# Nanobody Side Chains Against a XerC Recombinase

The target is Recombinase XerC from an unclassified *Methylophaga*; the sequence used may be one domain of it. XerC-type recombinases help bacteria separate chromosome copies that have become joined. The binder is a 117-residue nanobody, numbered sequentially along the chain.

Target sequence: MTEHTLSKTIDRYLTVKEEKQLFKVVGSIKGNLAERDMAWMELLRYTAIRVGSLVGISVQDARHAIAIGRLELRSEFAKRGKGYSIPLTKKAKHALKELLRVRVAMGYALEPDAPLVMSQKGKGISIRSLQSRLRHWVDMAGLDDITPHWFRHTLAMRIMNQSTAVNKLGVVQAALGHTTATATMIYTRPSKEDIALAMEEAS

Starting binder sequence: EVQLVESGGGLVQTGGSLRLSCTASGSISSIDLLGWYRQVPGTQYELVAGIAKSGSTLYEDSVKGRFTISRDNAKNTLYLQMNSLKPEDTGMYYCAGANASVPFKSWGQGTQVTVSS

Predicted structure:
Amino acid sequence: MTEHTLSKTIDRYLTVKEEKQLFKVVGSIKGNLAERDMAWMELLRYTAIRVGSLVGISVQDARHAIAIGRLELRSEFAKRGKGYSIPLTKKAKHALKELLRVRVAMGYALEPDAPLVMSQKGKGISIRSLQSRLRHWVDMAGLDDITPHWFRHTLAMRIMNQSTAVNKLGVVQAALGHTTATATMIYTRPSKEDIALAMEEAS
Amino acid sequence: EVQLVESGGGLVQTGGSLRLSCTASGSISSIDLLGWYRQVPGTQYELVAGIAKSGSTLYEDSVKGRFTISRDNAKNTLYLQMNSLKPEDTGMYYCAGANASVPFKSWGQGTQVTVSS
């Protein structure tokens, strides 16, 4: 089951071109709705958190994360009493600040326990609505069917392809909150061509 | 429902020019983003150029400097001036529009652009 999903998801992440196009389209449109959606898409992109974690972030969670430079999350697979935290990049911190600003612009006070990301109907945004909003923007950008998980895969693949870190796999595992190396290994699966080349080089 | 009709495609040599037009059956002045999309058969649609209600434009990297999008709200028409055409620009071109809040997309029949070597 996991292997079937892993094989499919390895082939689907945002290319640099697709990412640029998506964010350009959203950024070309003014208004609270577009600015809200830009910000939570950036948050997903630059933290790799799951959409379930996103919709559960409170105003106080965002303020705390900005203050300490880390976003604290509960992992689905973490042992009892353990979660994980990720460092906030400049872009992720900006996204949180934008979500706070947009919340106020939409007419919602910064009540500590309230959801960070609001719908237009006065409630915290639902997972279904967030997925629908993403589909809307993806369609406007003329892109393939992209899901929120692709932002997560995108961060992982950028680390694997572009980072100079010695332990890239460990960095990805930590950033995604994976409790086992098996979950992270999908980002290391070589193509037949990669394997053949590496075997030739070692000869 | 606003209907969009594309025109202006054709066969042209590499380096040539074409001007595409997209005429709407109703007002386009309130549409948040109008765009030209292209498709090579068997592939997804790709946004080639867009123009926001504010007048801000965006272009796919491979067409920057060669293509110019514009809109004439009084005539309810969107244009794409395509210069320095390359064989890679070959495809079916469509215009469409959408708003930030609710999708407003109406694919026309498209207009074929073919660029020969």
């Amino acid at each position: 089951m996991t292997e079937h999903t892993l094989s499919k998801t390895i082939d689907r992440y945002l290319t640099v071109k697709e990412e640029k196009q998506l964010f350009k389209v959203v950024g070309s449109i003014k208004g609270n709705l577009a600015e809200r959606d830009m910000a939570w898409m950036e948050l997903l992109r630059y933290t790799a958190i799951r959409v379930g974690s996103l919709v559960g972030i409170s105003v106080q969670d965002a303020r705390h994360a900005i203050a300490i430079g880390r976003l604290e999350l509960r992992s689905e697979f973490a042992k009892r009493g353990k979660g994980y935290s990720i460092p906030l990049t400049k872009k992720a911190k900006h996204a949180l600040k934008e979500l706070l600003r947009v919340r106020v612009a939409m007419g919602y006070a910064l009540e500590p326990d309230a959801p960070l990301v609001m719908s237009q109907k006065g409630k915290g945004i639902s997972i279904r609505s967030l997925q629908s909003r993403l589909r809307h923007w993806v369609d406007m950008a003329g892109l393939d069917d992209i899901t929120p998980h692709w932002f997560r895969h995108t961060l992982a693949m950028r680390i694997m392809n572009q980072s100079t870190a010695v332990n890239k796999l460990g960095v990805v595992q930590a950033a995604l909150g994976h409790t086992t190396a098996t979950a992270t290994m999908i980002y290391t699966r070589p193509s037949k061509e990669d394997i053949a080349l590496a075997m030739e080089e070692a000869s | 429902e606003v209907q969009l009709v594309e025109s202006g495609g054709g066969l042209v040599q590499t380096g040539g020019s074409l001007r595409l037009s997209c005429t709407a059956s109703g007002s386009i002045s309130s549409i948040d983003l109008l765009g030209w999309y292209r498709q090579v058969p068997g592939t997804q649609y790709e946004l080639v150029a867009g123009i926001a209600k504010s007048g801000s434009t965006l272009y796919e990297d491979s067409v920057k400097g060669r293509f110019t999008i514009s809109r004439d709200n009084a005539k309810n028409t969107l244009y794409l001036q395509m210069n320095s055409l390359k064989p890679e620009d070959t495809g079916m071109y469509y215009c469409a529009g959408a708003n930030a809040s609710v999708p407003f997309k109406s694919w026309g029949q498209g207009t074929q652009v073919t660029v020969s070597s």

Everything below, structures and outcomes alike, comes from computer prediction; nobody has measured binding in the laboratory.

## The site

The nanobody sat across two stretches of the target. One ran from Lys17 to Ile29, with several lysines and a nonpolar patch at Val25 and Ile29. The other ran from Arg133 to Asp144, with Met140 near its middle.

The binder's framework residues Glu46 and Glu60 formed salt bridges with target Lys17, and Asp61 formed one with Lys20. Its Tyr37 side chain hydrogen-bonded to the backbone of Met140. In CDR3, the backbones of Asn99 and Ala100 hydrogen-bonded to the target's His136, and that of Ala100 also reached Arg133.

Each trial below edited the best design so far, called the baseline.

## CDR1, CDR2 and the CDR3 loop

Trial 1 was L33A + S101G + P103E. Binder Leu33, in CDR1, rested against target Ile29 and Met140. In CDR3, Ser101 only grazed the target, while Pro103 touched His136. Given these edits, the binder was predicted to bind the target far worse. The model no longer placed it confidently, so there were no new contacts to read. Trimming Leu33 to alanine removed nonpolar surface, a possible factor, but the three edits can't be separated.

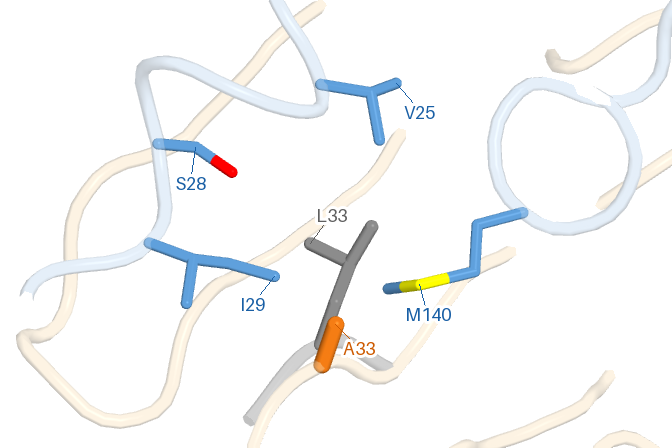
L33A, with the old side chain in gray, the new one in orange and target residues in blue, including Ile29 and Met140; the variant is laid onto the earlier pose. Throughout, dashed lines are the polar contacts of just the one model drawn; the text counts only contacts that most of the models share.

Trial 2 was S56I + L58I + N99Y. Ser56 had no steady contact, Leu58 lay on target Val25, and Asn99 used its backbone to bond His136. Against the baseline, the variant was predicted to win on affinity. Ile56 now touched Ser28, Ile58 touched Lys24 and Val25, and Tyr99 kept the backbone bond. The Ser54 side chain also gained a hydrogen bond to the backbone of Ser28, and the Val102 backbone gained one to His136. The larger nonpolar side chain at 56 probably added contact, though credit belongs to the group. All three edits joined the baseline.

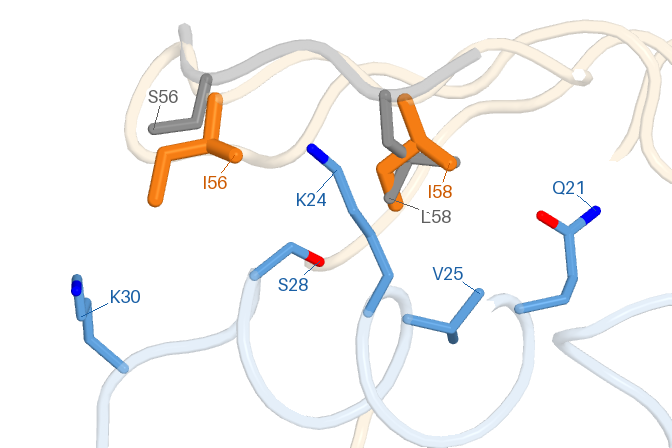
S56I and L58I in CDR2, near target Lys24, Val25 and Ser28.

Trial 3 was L33M + I56R + Y99H. Leu33 now rested on Met140 alone, Ile56 on Ser28, and Tyr99 held its backbone bond to His136. With the edits made, the baseline was predicted to remain the better binder of the target. Met33 touched both Val25 and Met140, and His99 kept the backbone bond. Arg56 bonded to the backbone of Gly27 but sat close to Lys30, while Ser54 lost its bond to Ser28. Repulsion between Arg56 and Lys30 may have contributed. The baseline was unchanged.

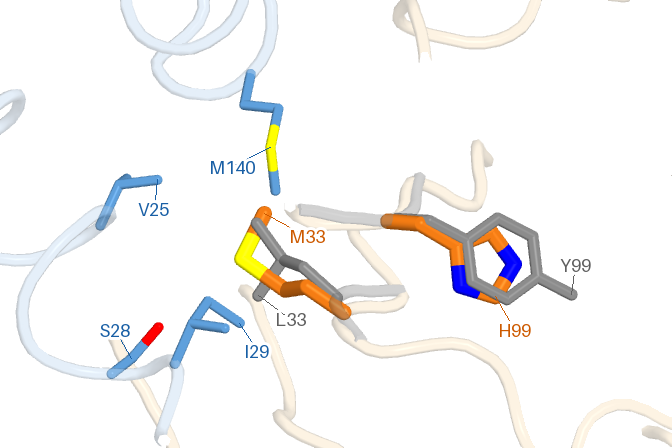
L33M and Y99H, with target residues Val25, Ile29 and Met140 among those drawn.

## The CDR3 backbone and its neighbors

Trial 4 was S54D + A100P + S101D. Ser54 bonded to the backbone of Ser28. Ala100 made backbone bonds to Arg133 and His136 and lay against Trp137, while Ser101 grazed target Leu33 and Arg133. With the edits in place, predicted binding fell sharply, and the pose was lost. Proline restricts backbone shape, a plausible problem where the backbone itself makes the bonds, but the other two edits may share the blame. The baseline stood.

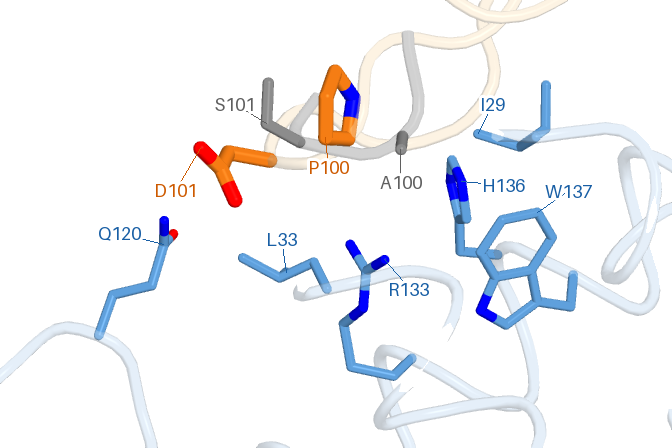
A100P and S101D in CDR3, near target Arg133, His136 and Trp137.

Trial 5 was V102S alone. Val102 met the target through a backbone hydrogen bond to His136. Introducing the edit was predicted to leave binding about the same. Ser102 kept that bond, although Ser54 lost its own to Ser28. Because residue 102 made its contact through the backbone, its side chain probably mattered little. The baseline kept valine.

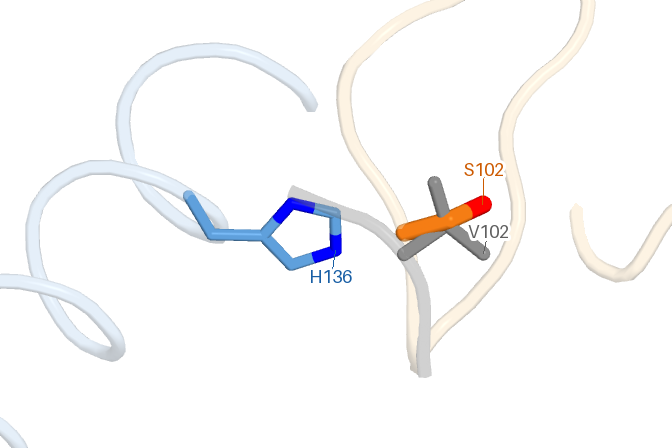
V102S beside target His136.

Trial 6 was A98D alone. Ala98 sat against Met140. Scoring A98D suggested far poorer predicted binding to the target, with no dependable pose. A charged side chain is a poor match for nonpolar Met140, which is the likely reason. Alanine stayed.

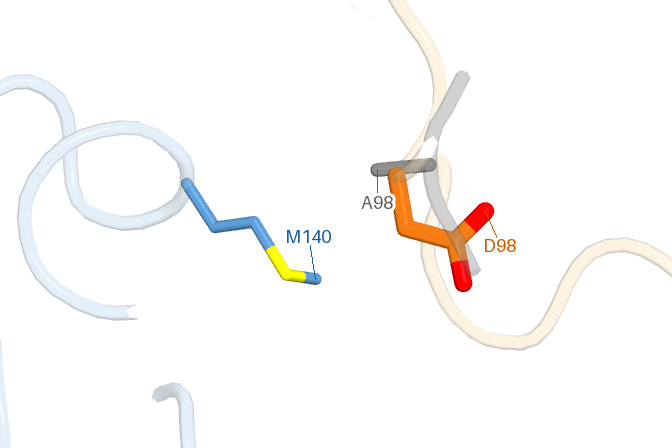
A98D beside target Met140, with the variant laid onto the earlier pose.

## The CDR2 edge and CDR1

Trial 7 was D32N + I56S + S101T. Asp32 touched Ile29, Ile56 touched Ser28, and Ser101 grazed Leu33 and Arg133 of the target. Given this trio, the binder was predicted to bind the target far worse, and no trustworthy pose emerged. I56S gave up nonpolar surface against Ser28, which may have hurt, but nothing here isolates it. The baseline was kept.

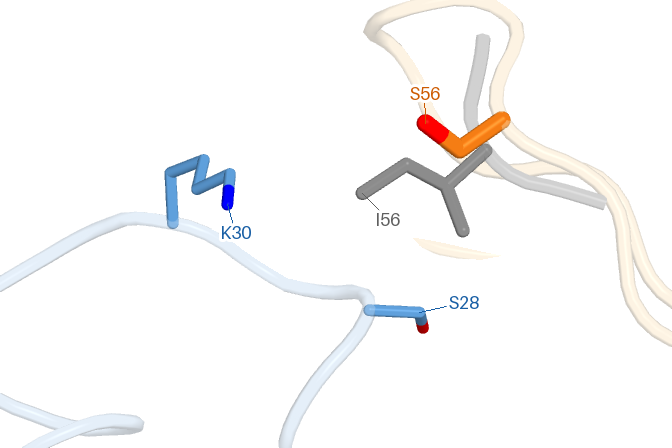
I56S near target Ser28 and Lys30, with the variant laid onto the earlier pose.

Trial 8 was D32S + S54A + I56V. Asp32 and Ile56 had the same contacts as before, and the Ser54 side chain bonded to the backbone of Ser28. Against the baseline, the variant was predicted to lose heavily on affinity. The model could not settle on a pose. Alanine has no hydroxyl, so S54A must forfeit that side-chain bond, one likely cost among three edits. None was carried forward.

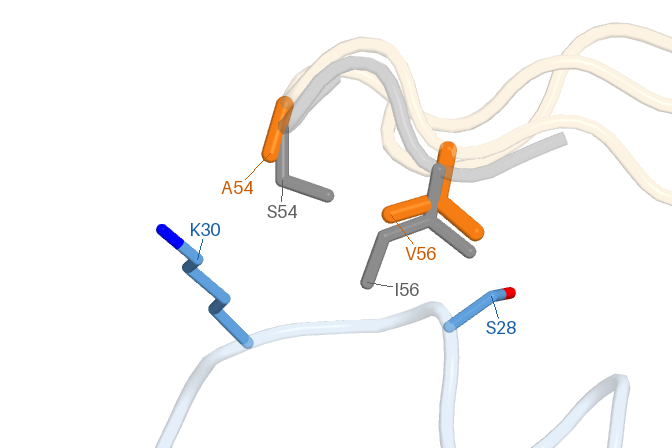
S54A and I56V near target Ser28 and Lys30.

Trial 9 was L33R + S54G + P103L. Leu33 rested on Met140, Ser54 bonded to Ser28, and Pro103 only skimmed His136. With these edits, the baseline was predicted to be by far the better binder of the target. Again the pose was unreliable. L33R put a positive charge where a nonpolar side chain had met Met140, a plausible fault, though S54G also removed a bonding side chain. The baseline did not move.

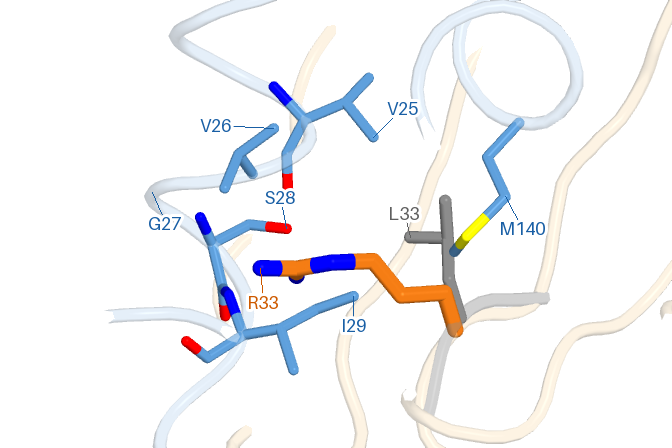
L33R near target Val25, Ile29 and Met140, with the variant laid onto the earlier pose.

Trial 10 was A52Q + A98W + Y99H. Ala52 touched Ser28, Ala98 touched Met140, and Tyr99 bonded to His136 through its backbone. With the edits in place, predicted binding dropped steeply, and the contacts could not be resolved. Both A52Q and A98W put much larger side chains where alanine had fitted, so crowding is possible, but the trial doesn't show which edit did the harm. All three were dropped.

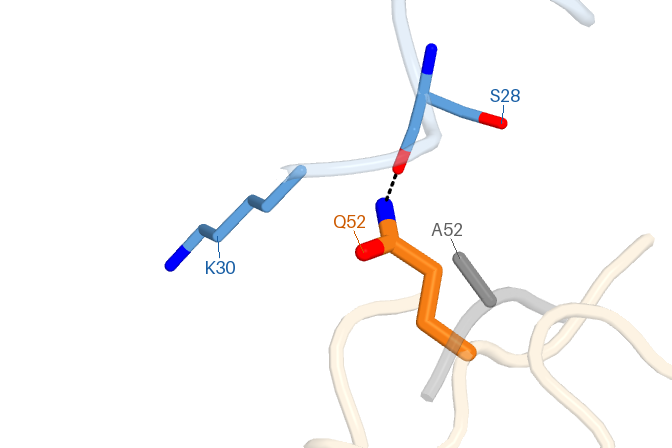
A52Q near target Ser28 and Lys30.

## Around Met140

Trial 11 was Y59W + A98Y. Tyr59 had no steady contact, and Ala98 sat on Met140. Introducing the pair was predicted to improve binding to the target. Tyr98 hydrogen-bonded to both the side chain and the backbone of Asp139 while touching Met140. Binder Lys105 gained a salt bridge with Asp139, and Ala100 lost its backbone bond to His136. Trp59 merely brushed Gln21 and Lys24. Tyrosine pairs a polar hydroxyl with an aromatic ring, which probably suits this mixed spot. Both edits entered the baseline.

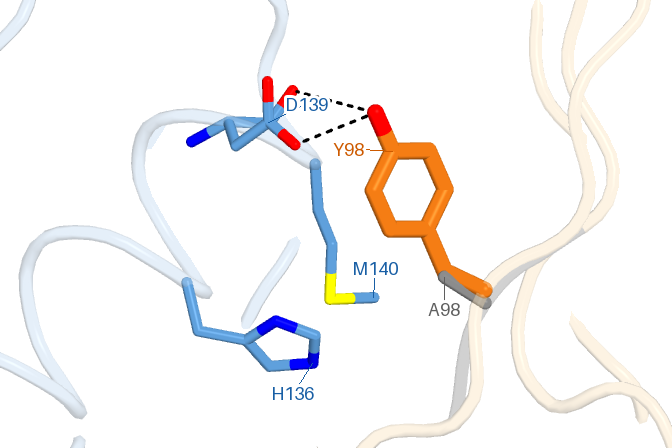
A98Y near target His136, Asp139 and Met140.

Trial 12 was D32F + Y98R + S101V. Asp32 now barely met Ile29, Tyr98 held Asp139 and Met140, and Ser101 skimmed Leu33 and Arg133. Scoring the trio suggested far poorer predicted binding to the target, without a confident pose. Arginine's charge could attract Asp139, but it lacks tyrosine's aromatic ring for Met140. That may have counted, though the three edits remain entangled. The baseline held.

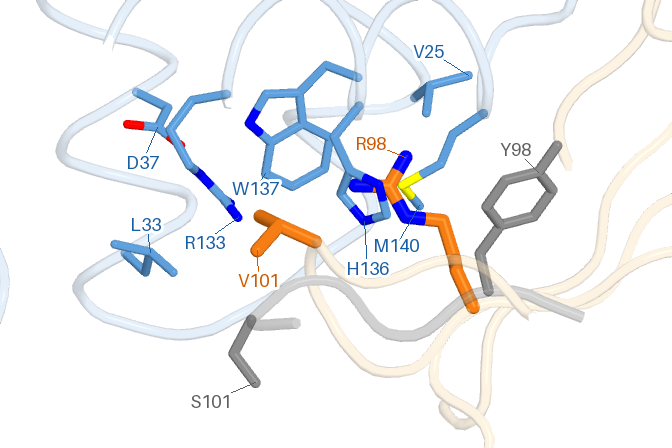
Y98R and S101V, with target residues Leu33, Arg133 and Met140 among those drawn.

Trial 13 was Y98A + Y99N. Tyr98 held Asp139 and Met140, and Tyr99 bonded to His136 through its backbone. Given both edits, the binder was predicted to bind the target worse. Ala98 touched only Met140, and Asn99 kept the backbone bond. Ala100 regained its bond to His136 and Phe104 reached Met140, but Leu47 lost Ala141 and Lys105 lost Asp139. The missing Asp139 contacts are the likeliest cause. Neither edit was kept.

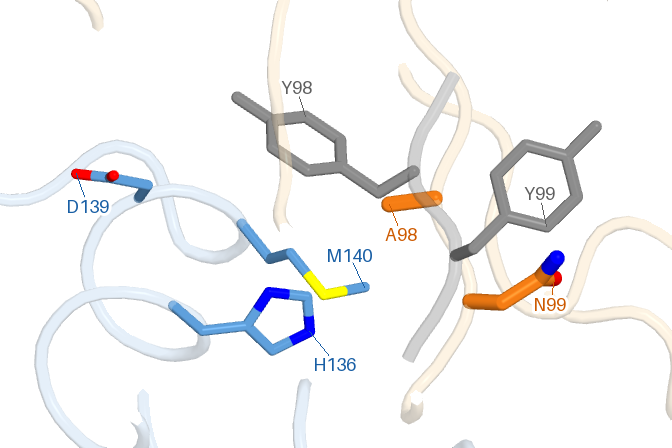
Y98A and Y99N near target His136, Asp139 and Met140.

Trial 14 was D32V + L33T. Asp32 brushed Ile29, and Leu33 rested on Met140. Against the baseline, the variant was predicted to lose badly on affinity, and its pose was not credible. Threonine is smaller and more polar than leucine, so it probably suits Met140 less well, but D32V came with it. The baseline kept both original residues.

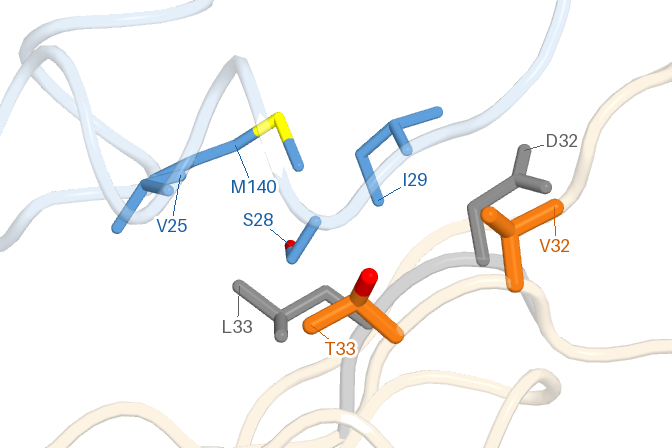
D32V and L33T near target Ile29 and Met140, with the variant laid onto the earlier pose.

Trial 15 was Y98A alone, removing the side chain that bonded to Asp139 and touched Met140. With the edit made, the baseline was predicted to be the better binder of the target. Ala98 still met Met140, and Ala100 regained its His136 bond. However, Tyr37 lost its packing against Met140, and Lys105 lost its salt bridge with Asp139. With no other edit involved, the predicted loss can be assigned to replacing Tyr98, probably through the lost polar contacts. Tyrosine stayed.

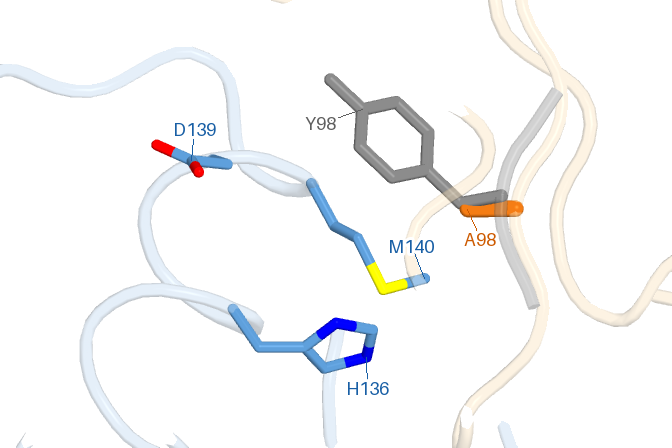
Y98A near target His136, Asp139 and Met140.

## CDR3 at Arg133 and the CDR2 rim

Trial 16 was S101F alone. Ser101 had only grazed Leu33 and Arg133 of the target. With S101F in place, predicted binding rose. Phe101 lay against Leu33, Ala34, Arg133 and Trp137, and Ala100 now touched Ile29, while Val102 lost its backbone bond to His136. A large aromatic side chain probably gained from this largely nonpolar pocket of neighbors. S101F joined the baseline.

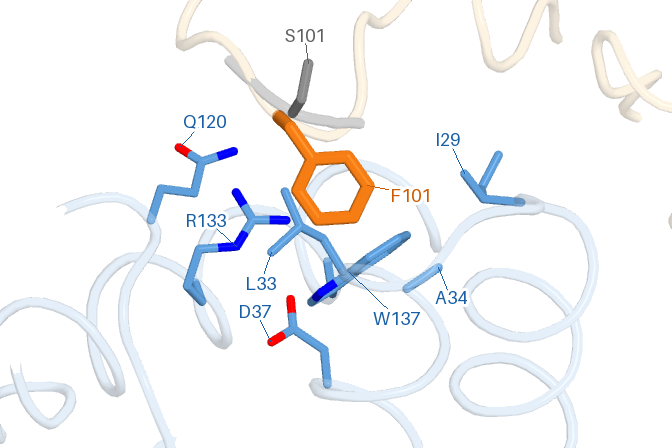
S101F near target Leu33, Ala34, Arg133 and Trp137.

Trial 17 was L34M + W59Y. Leu34 had no steady contact, and Trp59 only brushed Gln21 and Lys24. Introducing the pair was predicted to leave binding about the same. Met34 still made no steady contact, and Tyr59 brushed the same two residues. Neither position seemed to touch the target firmly enough to matter much. The baseline was left as it was.

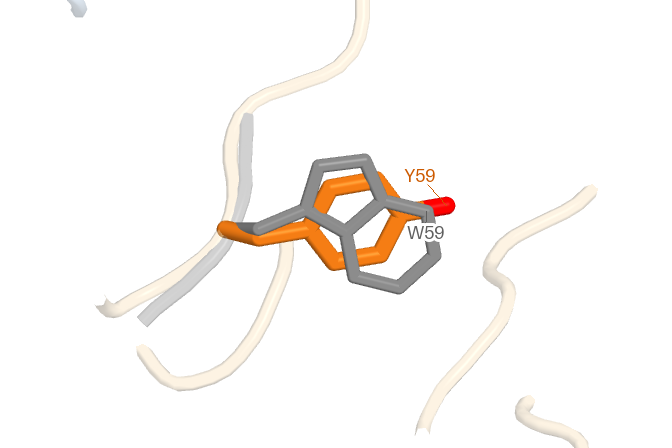
W59Y in CDR2, with no target residue close enough to be drawn.

## The final design

The best design was therefore the baseline from trial 16, carrying S56I + L58I + Y59W + A98Y + N99Y + S101F. It was predicted to bind far better than the start.

Final binder sequence: EVQLVESGGGLVQTGGSLRLSCTASGSISSIDLLGWYRQVPGTQYELVAGIAKSGITIWEDSVKGRFTISRDNAKNTLYLQMNSLKPEDTGMYYCAGYYAFVPFKSWGQGTQVTVSS

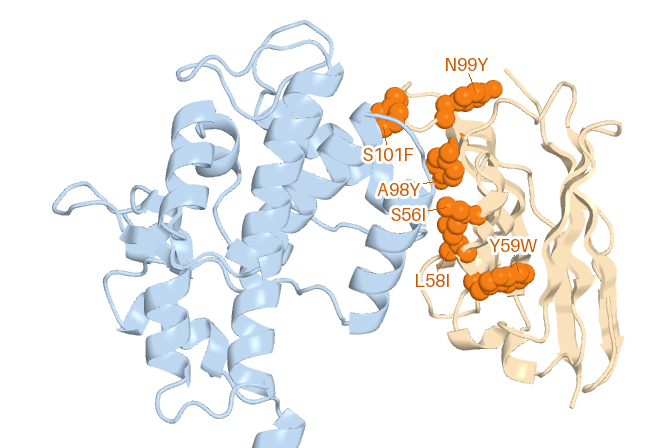
The whole final complex, with the target in pale blue, the binder in pale orange and the side chains that differ from the start as orange spheres.

## What this target wants from a binder

The clearest lessons come from edits tested alone. At position 98, the predictions favor tyrosine, which can bond to Asp139 and touch Met140. Alanine there was predicted to be weaker, and aspartate, tried when the baseline held alanine, much weaker. At position 101, they favor phenylalanine against Leu33, Ala34, Arg133 and Trp137. Glycine, aspartate, threonine and valine appeared there only in groups that failed in prediction, so their own effects are unknown.

Other advice is more tentative. Leucine at 33 suits Met140, and no group replacing it did better. Isoleucine at 56 and 58 gives CDR2 nonpolar contact near Val25 and Ser28, while serine at 54 can bond to the backbone of Ser28. Small alanines at 52 and 100 fit their places, and Glu60 pairs with Lys17. Asp32 is unresolved, since every change to it came with others.

Positions 99 and 102 can meet His136 through the backbone, so contact there depends less on the side chain. Position 59 appears tolerant of tyrosine or tryptophan.

The predictions advise against charge facing Met140, and they give reason for caution about positive charge near Lys30 and proline at 100.